The target is protein SDA1 from Geodia barretti, possibly a single domain of it: MVDSSRQRNRLPSNLPQLQNLIKRDPIAYRDEFMQQYQHYQSLLELLIHSPAQDSPHFSEILMFIGQVMRCYPEELSSYPEQLKQLLQTHSSLLHPDVRITLCRVLILLRNKGMIEPSFIPEVMESSESSDSDMDWRNEEDDLHLNL

The starting design is an 80-residue minibinder: SSRFERKADAVLEVFEQFEEEFESSSDDDDDDDDDELYELRQYLSYYENNGIIDKKSIRKFAKSYSDRFQFVIYLMLLVL

A model of the two together, with the target as the first chain:
């Protein structure tokens, strides 16, 4: 049985130190990264079930994953999409600190060139040419469009 | 008017976060980026004061901004 606790006696909850270790040797610290990513997924499921909770640790893990995404591009290829969908479906339910952290991570990923500038357009953007003549100032009644 | 502030709160939070990152990363950038930042700030203040921050207004002016600013403006659309 392989020793799963090869964390070298470093603090597992010390994300800035883990981040630096990963950037120097991503292969050696892949298991520690995967533990944090699984923890993120567990916290994400709890948050969706109880979105009003304050989650400062979740915000820390969000930023940590964004900082190391370049080191694990295949494992994290769906990460930006997860953040975008969380904003699209739960933005009004999320704690404000979590919501702004999601945006901060997406800005970070864009600044690092890891997502395209067009990553954020809504799906309706592909059909926007038919809506360009609509009442741009009538925000409350997009219902006029559904005749 | 507190209802307009609720809709605008998320948009302004995104802008403030971008403003913070912009200042820390753009010390060597030219004045054109500062002009775009100032213009976007004025635009958001105008819409906040008049209670008309909505997706259509933000989308309409996004196309006139550079790629860096378009991205953050599209993020504003996501939180709205």
């Amino acid at each position: 049985m392989v020793d799963s606790s090869r964390q070298r006696n470093r603090l597992p909850s010390n994300l800035p130190q883990l981040q630096n270790l990963i950037k120097r040797d991503p292969i050696a610290y892949r298991d520690e990264f995967m533990q944090q990513y699984q923890h993120y997924q567990s916290l994400l499921e709890l948050l969706i079930h109880s979105p009003a909770q304050d989650s400062p640790h979740f915000s820390e893990i969000l930023m940590f994953i964004g900082q190391v995404m370049r080191c694990y591009p295949e494992e994290l290829s769906s990460y930006p999409e997860q953040l975008k969908q969380l904003l699209q479906t739960h933005s009004s339910l999320l704690h404000p600190d979590v919501r702004i952290t999601l945006c901060r991570v997406l800005i970070l990923l864009r600044n690092k060139g890891m997502i395209e500038p067009s990553f954020i357009p809504e799906v309706m953007e592909s059909s926007e040419s038919s809506d360009s003549d609509m009442d741009w100032r009538n925000e409350e009644d997009d219902l006029h469009l559904n005749l | 008017s507190s209802r307009f502030e609720r809709k605008a709160d998320a948009v302004l939070e995104v802008f403030e976060q971008f403003e913070e990152e912009f200042e820390s990363s753009s010390d060597d950038d030219d004045d054109d980026d500062d002009d775009e930042l100032y213009e976007l700030r004025q635009y958001l203040s105008y819409y906040e004061n008049n209670g008309i921050i909505d997706k259509k207004s933000i989308r309409k002016f996004a196309k006139s901004y550079s790629d860096r600013f378009q991205f953050v403006i599209y993020l504003m659309l996501l939180v709205l």

The site is a largely helical surface of the target. From binder helix 1, A10, E13, V14 and Q17 lie against target R99, I100, C103 and R104 respectively, and E21 forms a salt bridge with R104. From helix 4, F71, Y74, L75 and L78 cover a mostly hydrophobic patch that includes target L87, L106, I107 and I120.

All structures and binding effects here are computed, and would need confirming by experiment. Each variant is built on the best design so far, the incumbent, and compared with it.

## Variant 1: E21Y/Y74I

The E21Y/Y74I variant's predicted grip on the target is looser than before. Tyrosine cannot keep E21's salt bridge to target R104, and isoleucine has less reach than the ring that lay on target I120. Either could matter, but no reliable pose emerges, and the starting design stays.

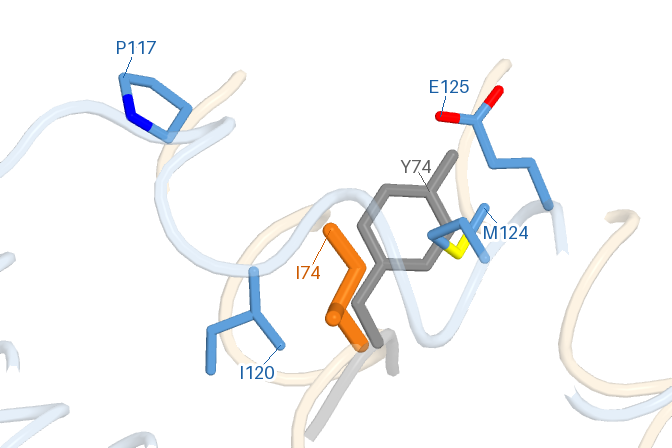
Y74I near target P117, I120, M124 and E125, with the old side chain gray, the new one orange and target residues blue. Only one of the repeated predictions is pictured each time, with dashes for its possible hydrogen bonds; the text goes by what most predictions agree on, which may be fewer bonds.

## Variant 2: A62K

The computed verdict on A62K is improved binding. The helix 3 alanine had no steady contact, and the lysine only grazes target V123. The benefit may come from the accompanying shift in pose: binder F71 and Y74 both gain target F119, and Y74 reaches K84, although F71 leaves P117 and L78 leaves I120. A62K is carried forward.

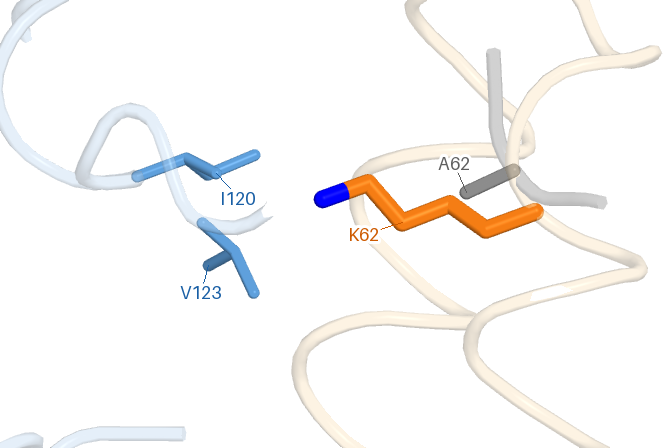
A62K beside target I120 and V123.

## Variant 3: E13M/Q70I

E13M/Q70I is worth a look, because it sharply impairs predicted binding. Binder E13 rested on target I100, and Q70 skimmed I120. Hydrophobic replacements might seem suited to those neighbors, yet the complex cannot be placed with confidence, and the old contacts do not explain why.

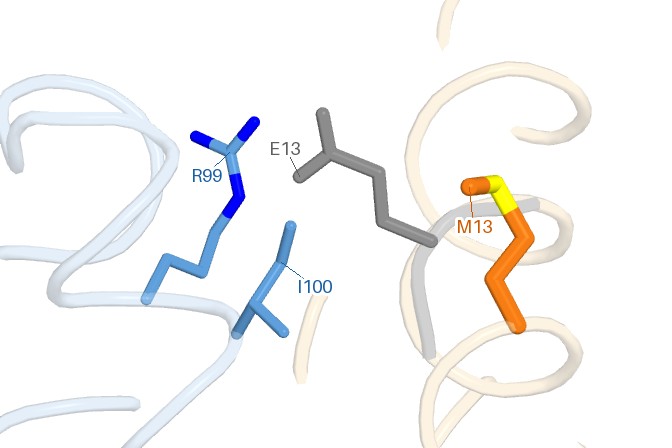
E13M with target R99 and I100.

## Variant 4: I52K/K55R

The I52K/K55R variant's modelled binding outperforms the incumbent's. Neither position had a steady contact. In the shifted pose, loop residue K52 brushes target D135, while R55 in helix 3 stays clear. A positive charge may suit that acidic stretch of the target, but the evidence is thin. Both edits are kept.

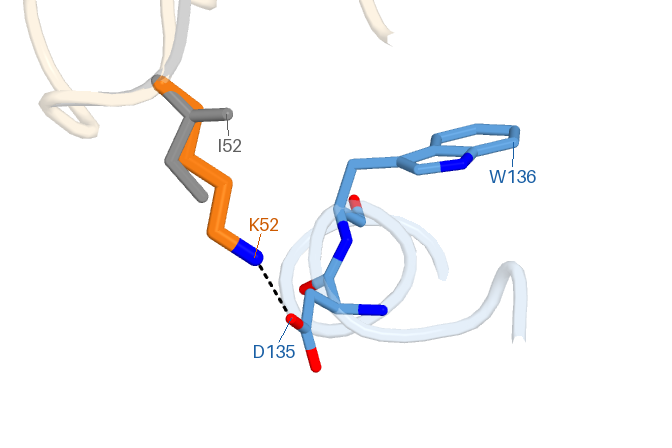
I52K near target D135 and W136, with the old binder laid onto the new pose.

## Variant 5: A10L/Y43F/D67E

With A10L/Y43F/D67E, the binder is predicted to grip the target better. Where alanine just reached target R99, leucine lies against P96 and I100, a natural hydrophobic match. Position 43 stays off the interface, and position 67 still only grazes target R110.

The pose also moves. Binder F4 gains I100, Q17 hydrogen-bonds to the R104 backbone and E21 to N111, while the E5 salt bridge to R99 and the Q17–I100 and V79–R99 contacts go. The leucine is a plausible contributor, though it is not tested alone. All three edits join the incumbent.

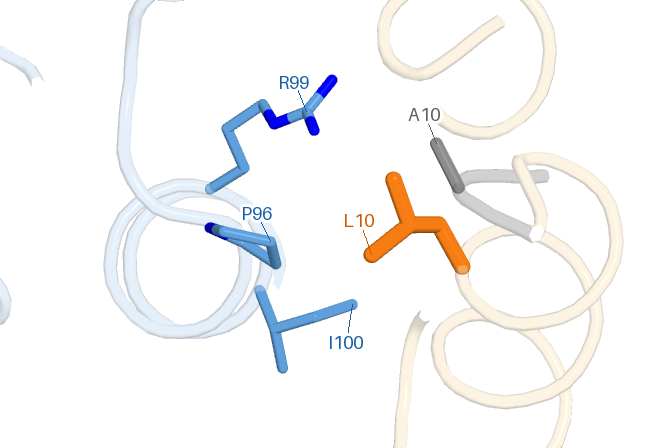
A10L against target P96, R99 and I100.

## Variant 6: Y47K/S64K/L77Q

The Y47K/S64K/L77Q variant's computed grip is far looser than before. These residues, in helix 2, a loop and helix 4 respectively, had no steady hold on the target. With no trustworthy pose to inspect, the contacts offer no explanation.

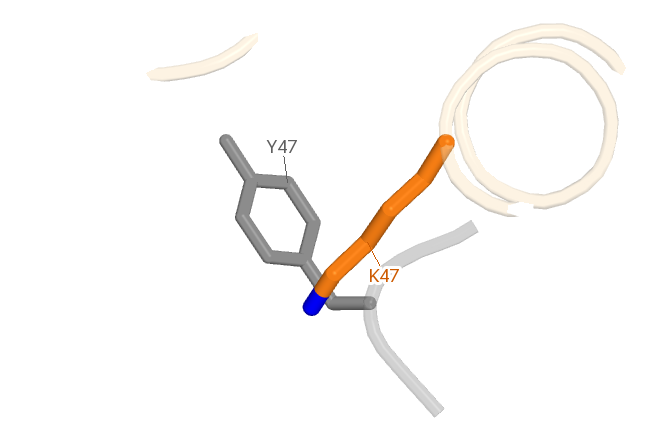
Y47K, with the variant laid onto the earlier pose and no target residue close enough to draw.

## Variant 7: L75F/L78Y

The verdict on L75F/L78Y is greatly reduced predicted binding. Binder L75 fitted against target C103, L106 and I107, and L78 against L87 and Q88. No dependable pose remains. Rigid aromatic rings may be too bulky for one or both of these helix 4 positions.

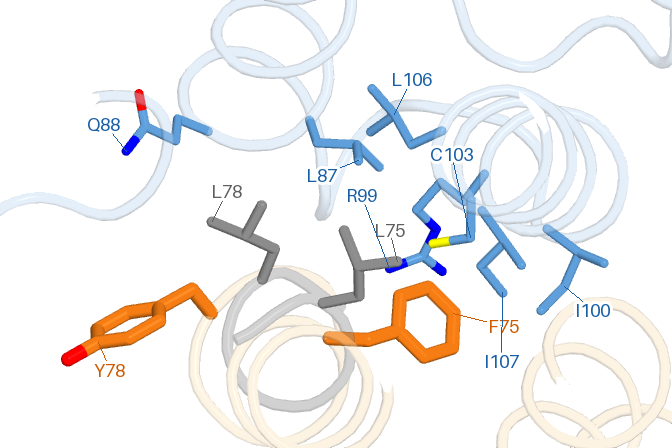
L75F and L78Y laid onto the earlier pose, near target L87, Q88, C103, L106 and I107.

## Variant 8: E21W/Y74S

E21W/Y74S is of interest because it weakens modelled binding. Tryptophan lies on target N111 but lacks the glutamate's hydrogen bond to it and its contact with I107. Binder Y74 spanned target K84, F119, I120 and P121 and hydrogen-bonded to Q88; serine keeps only I120, hydrogen-bonding to its backbone.

New contacts elsewhere, including binder F61 on target W136, apparently fail to compensate. As in variant 1, positions 21 and 74 change together, so their effects cannot be separated.

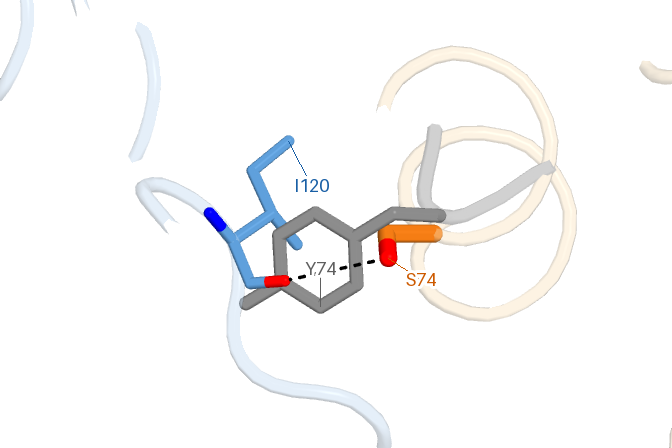
Y74S beside target I120, with the old binder laid onto the new pose.

## Variant 9: S64K

The S64K variant's predicted binding falls far short of the incumbent's. Neither side chain at this loop position engages the target steadily. The pose shifts, with binder L10 gaining target R99 and Q17 losing its bond to the R104 backbone, which hardly explains so large a drop. The serine may help shape the binder's loop.

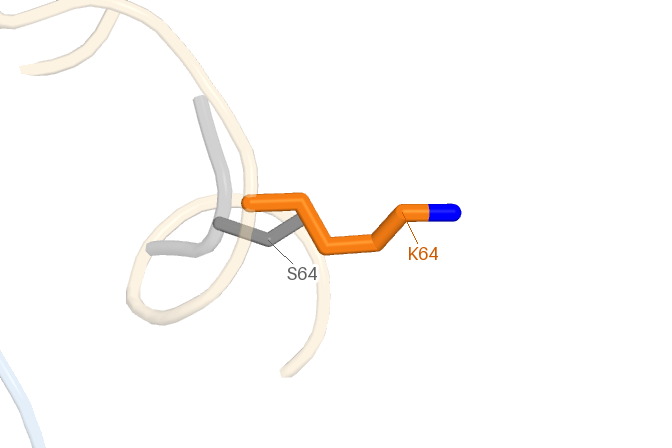
S64K, with the old binder laid onto the new pose and no target residue within drawing range.

## Variant 10: F18V/L78F

With F18V/L78F, the binder grips the target much worse in the model. Valine settles on target I107, which F18 only skimmed. F78 retains L87 and Q88 and adds K84, I120 and P121, and binder K62 gains a salt bridge to target E122.

However, binder F4 comes off P96 and I100, and Q17 loses its bond to the R104 backbone. The extra contacts may come at the cost of how helix 1 sits.

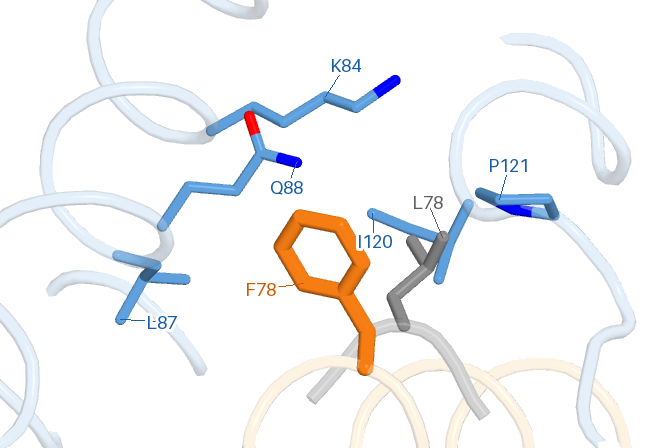
L78F among target K84, L87, Q88, I120 and P121, with the old binder laid onto the new pose.

## Variant 11: F18L/R68A/L75S

The F18L/R68A/L75S variant's expected grip is much looser than before, and its pose is uncertain. Binder F18 and R68 only brushed target I107 and R110, whereas L75 covered C103, L106 and I107. A small polar serine on that hydrophobic surface is the likeliest problem, though it is not isolated.

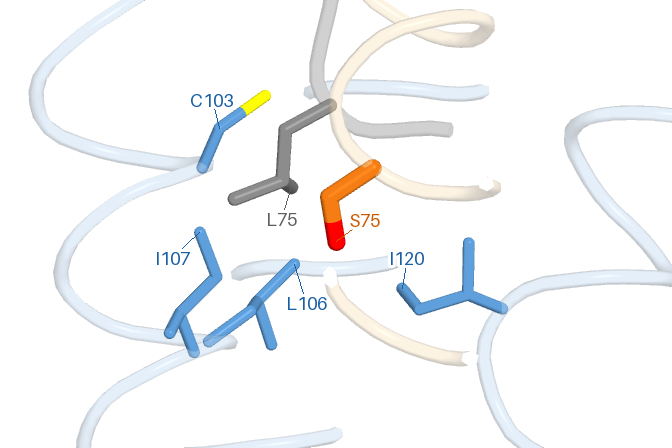
L75S facing target C103, L106, I107 and I120.

## Variant 12: L77Q

The modelled verdict on L77Q is sharply reduced binding. Neither residue has a steady target contact. As the pose shifts, binder Q17 and E21 lose their hydrogen bonds to target R104 and N111, despite new V14–I100 packing and an E67–R110 salt bridge. The leucine may support helix 4 within the binder. This edit, like S64K, could alone account for variant 6.

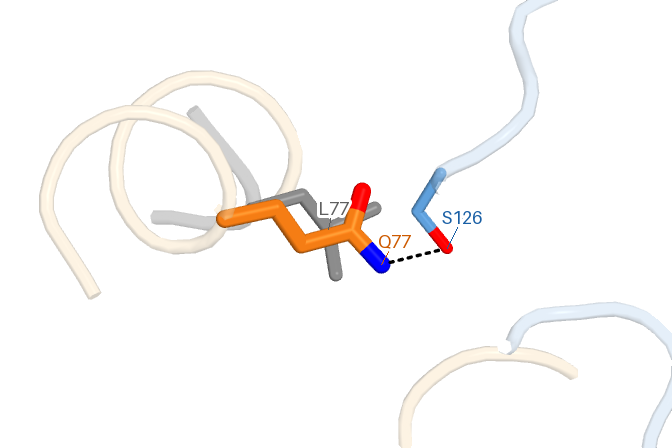
L77Q near target S126, with the old binder laid onto the new pose.

## Variant 13: V14P/F18P/L75M

V14P/F18P/L75M deserves a look, because it severely impairs computed binding. Binder V14 sat on target C103, F18 at the edge of I107, and L75 on both. No credible pose results. Proline lacks the amide hydrogen that a helix needs, so two of them probably disrupt helix 1, obscuring whatever methionine does.

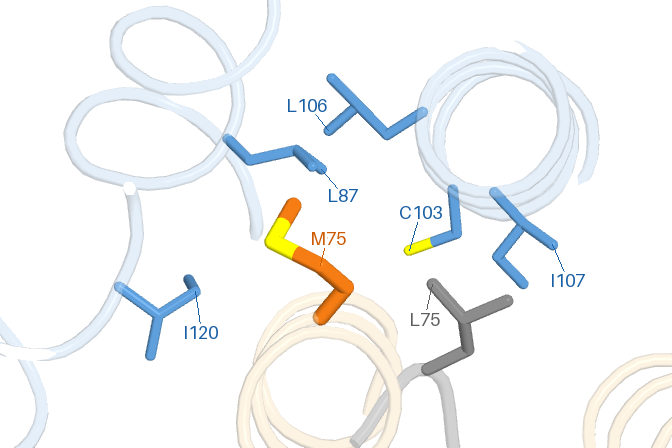
L75M with target L87, C103, L106, I107 and I120.

## Variant 14: F18M/F71Q/L78F

The F18M/F71Q/L78F variant's predicted binding badly underperforms the incumbent's. Binder F71 nestled among target L106, I107, R110, I115, F119 and I120. Glutamine keeps only I107 and hydrogen-bonds to N111. The binder takes a different pose, with M18 on I107 and F78 displaced from L87 and Q88 to I120 and P121. Losing the ring at 71 plausibly unseats helix 4, but the other edits may contribute.

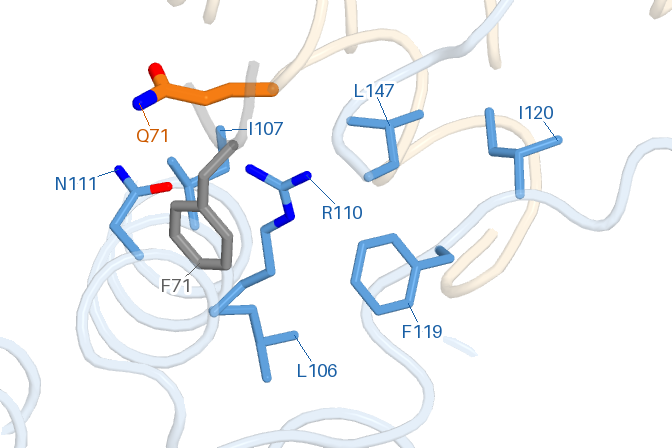
F71Q with target L106, I107, R110, N111, F119 and I120.

## Variant 15: E67F/R68E/L78F

With E67F/R68E/L78F, the binder is expected to grip the target far worse. Binder E67 and R68 lay at the fringe of target R110, and L78 on L87 and Q88. Glutamate at 68 might seem a good partner for R110, but no convincing pose appears. The recurring ring at 78 is one suspect.

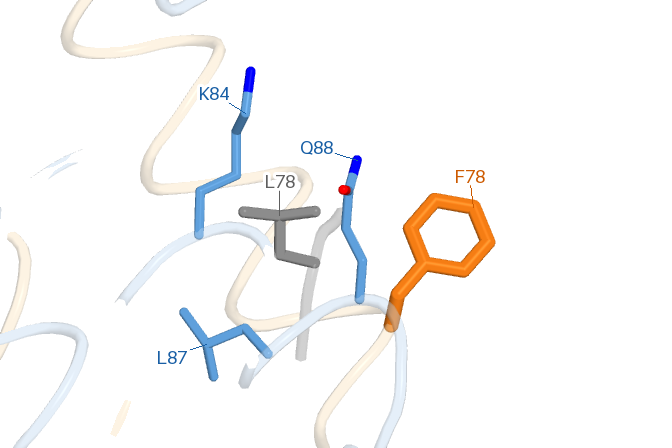
L78F laid onto the earlier pose, beside target K84, L87 and Q88.

## Variant 16: S1W/Q17W/V79Y

The S1W/Q17W/V79Y variant's modelled grip is far looser than before, with no well-defined pose. Binder Q17 lay on target R104 and hydrogen-bonded to its backbone. S1 was just in reach of H95 and D97, and V79 of L87, R99 and C103. Large rings may overcrowd these spots, particularly at 17 and 79.

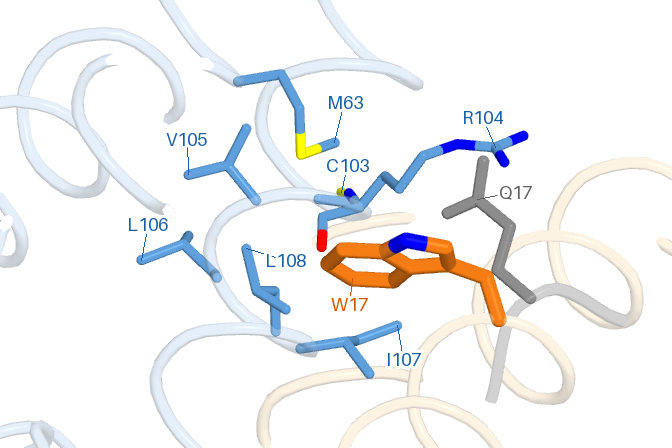
Q17W laid onto the earlier pose, near target C103, R104, I107 and L108.

## Variant 17: F18Y/L78Y

The predicted verdict on F18Y/L78Y is much weaker binding. Position 18, beside target I107, gains only a hydroxyl, while position 78 again presents a ring where leucine met L87 and Q88. The pose is unresolved. Crowding at 78 would fit every aromatic tried there, although each came with other edits.

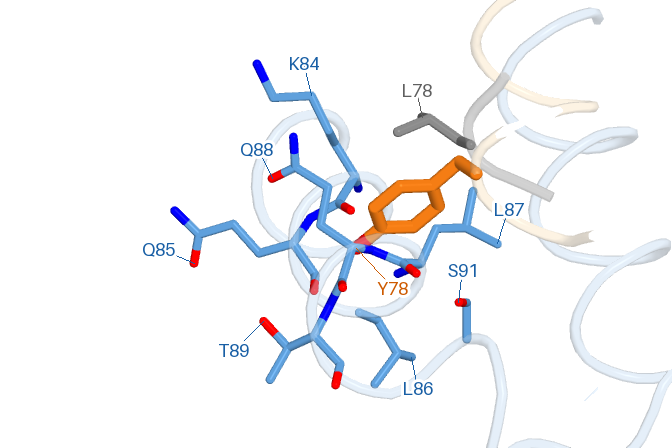
L78Y laid onto the earlier pose, near target K84, L87, Q88 and S91.

## Variant 18: E13R/Q42S/Y47K

E13R/Q42S/Y47K is worth a look, because it improves predicted binding. Arginine keeps the glutamate's contact with target I100 and adds a salt bridge to D97, which the methionine of variant 3 could not offer. Positions 42 and 47 in helix 2 remain off the interface, so R13 is the likely, though unproven, source of the gain.

In the shifted pose, binder E5 and Q17 gain P96 and I100 respectively, while F4 leaves both. Q17 also loses its bond to the R104 backbone, which therefore seems dispensable. This becomes the incumbent.

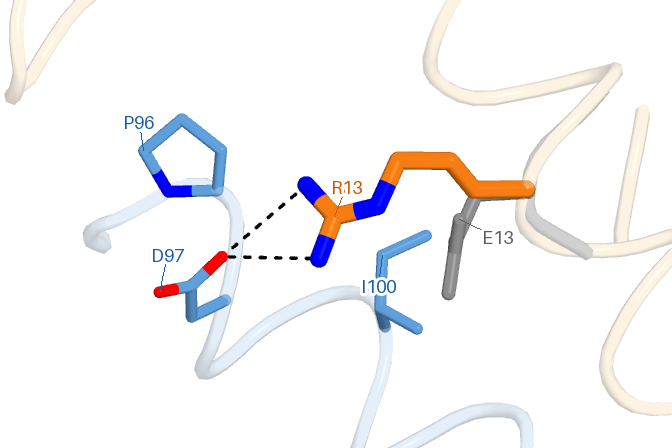
E13R with target P96, D97 and I100, with the old binder laid onto the new pose.

## Variant 19: F43Y

The F43Y variant's computed binding parallels the incumbent's. Neither ring at this helix 2 position makes a steady target contact. Restoring the original tyrosine changes little, which suggests that Y43F was a passenger in variant 5. The incumbent stays.

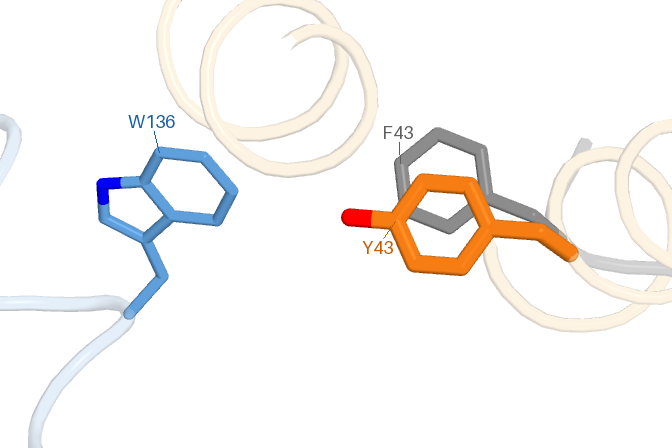
F43Y near target W136.

## The final design and its site

The best design is variant 18, which carries A10L/E13R/Q42S/Y43F/Y47K/I52K/K55R/A62K/D67E: SSRFERKADLVLRVFEQFEEEFESSSDDDDDDDDDELYELRSFLSYKENNGKIDRKSIRKFKKSYSERFQFVIYLMLLVL

It is predicted to bind far better than the start, with a confidently modelled interface.

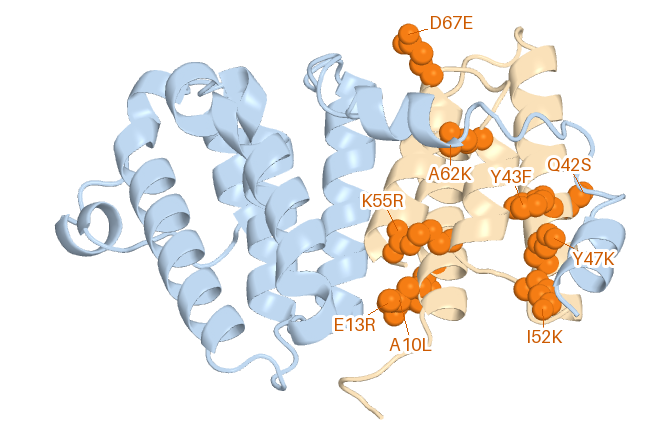
The final complex, with the target pale blue, the binder pale orange and side chains that differ from the start as orange spheres.

The predictions favor a hydrophobic face on binder helix 4. It has phenylalanine at 71 in the patch around target L106, I107, I115, F119 and I120, and tyrosine at 74 stretching from K84 to M124. Leucines suit 75, against C103, L106 and I107, and 78, against L87 and Q88.

On helix 1, they favor leucine at 10 over target P96 and I100, valine at 14 on C103, and arginine at 13 to cover I100 and pair with D97. Glutamine at 17 lies along R104, and glutamate at 21 hydrogen-bonds to N111. Most of these preferences are inferred from combined edits.

The models argue against aromatics at 75 or 78, small or polar replacements on the helix 4 face, and prolines in helix 1. Single edits also support lysine at 62, serine at 64 and leucine at 77, which in the final design touches target M124. Their predicted effects are hard to read from direct contacts, so a position that makes little contact should not be assumed free to change.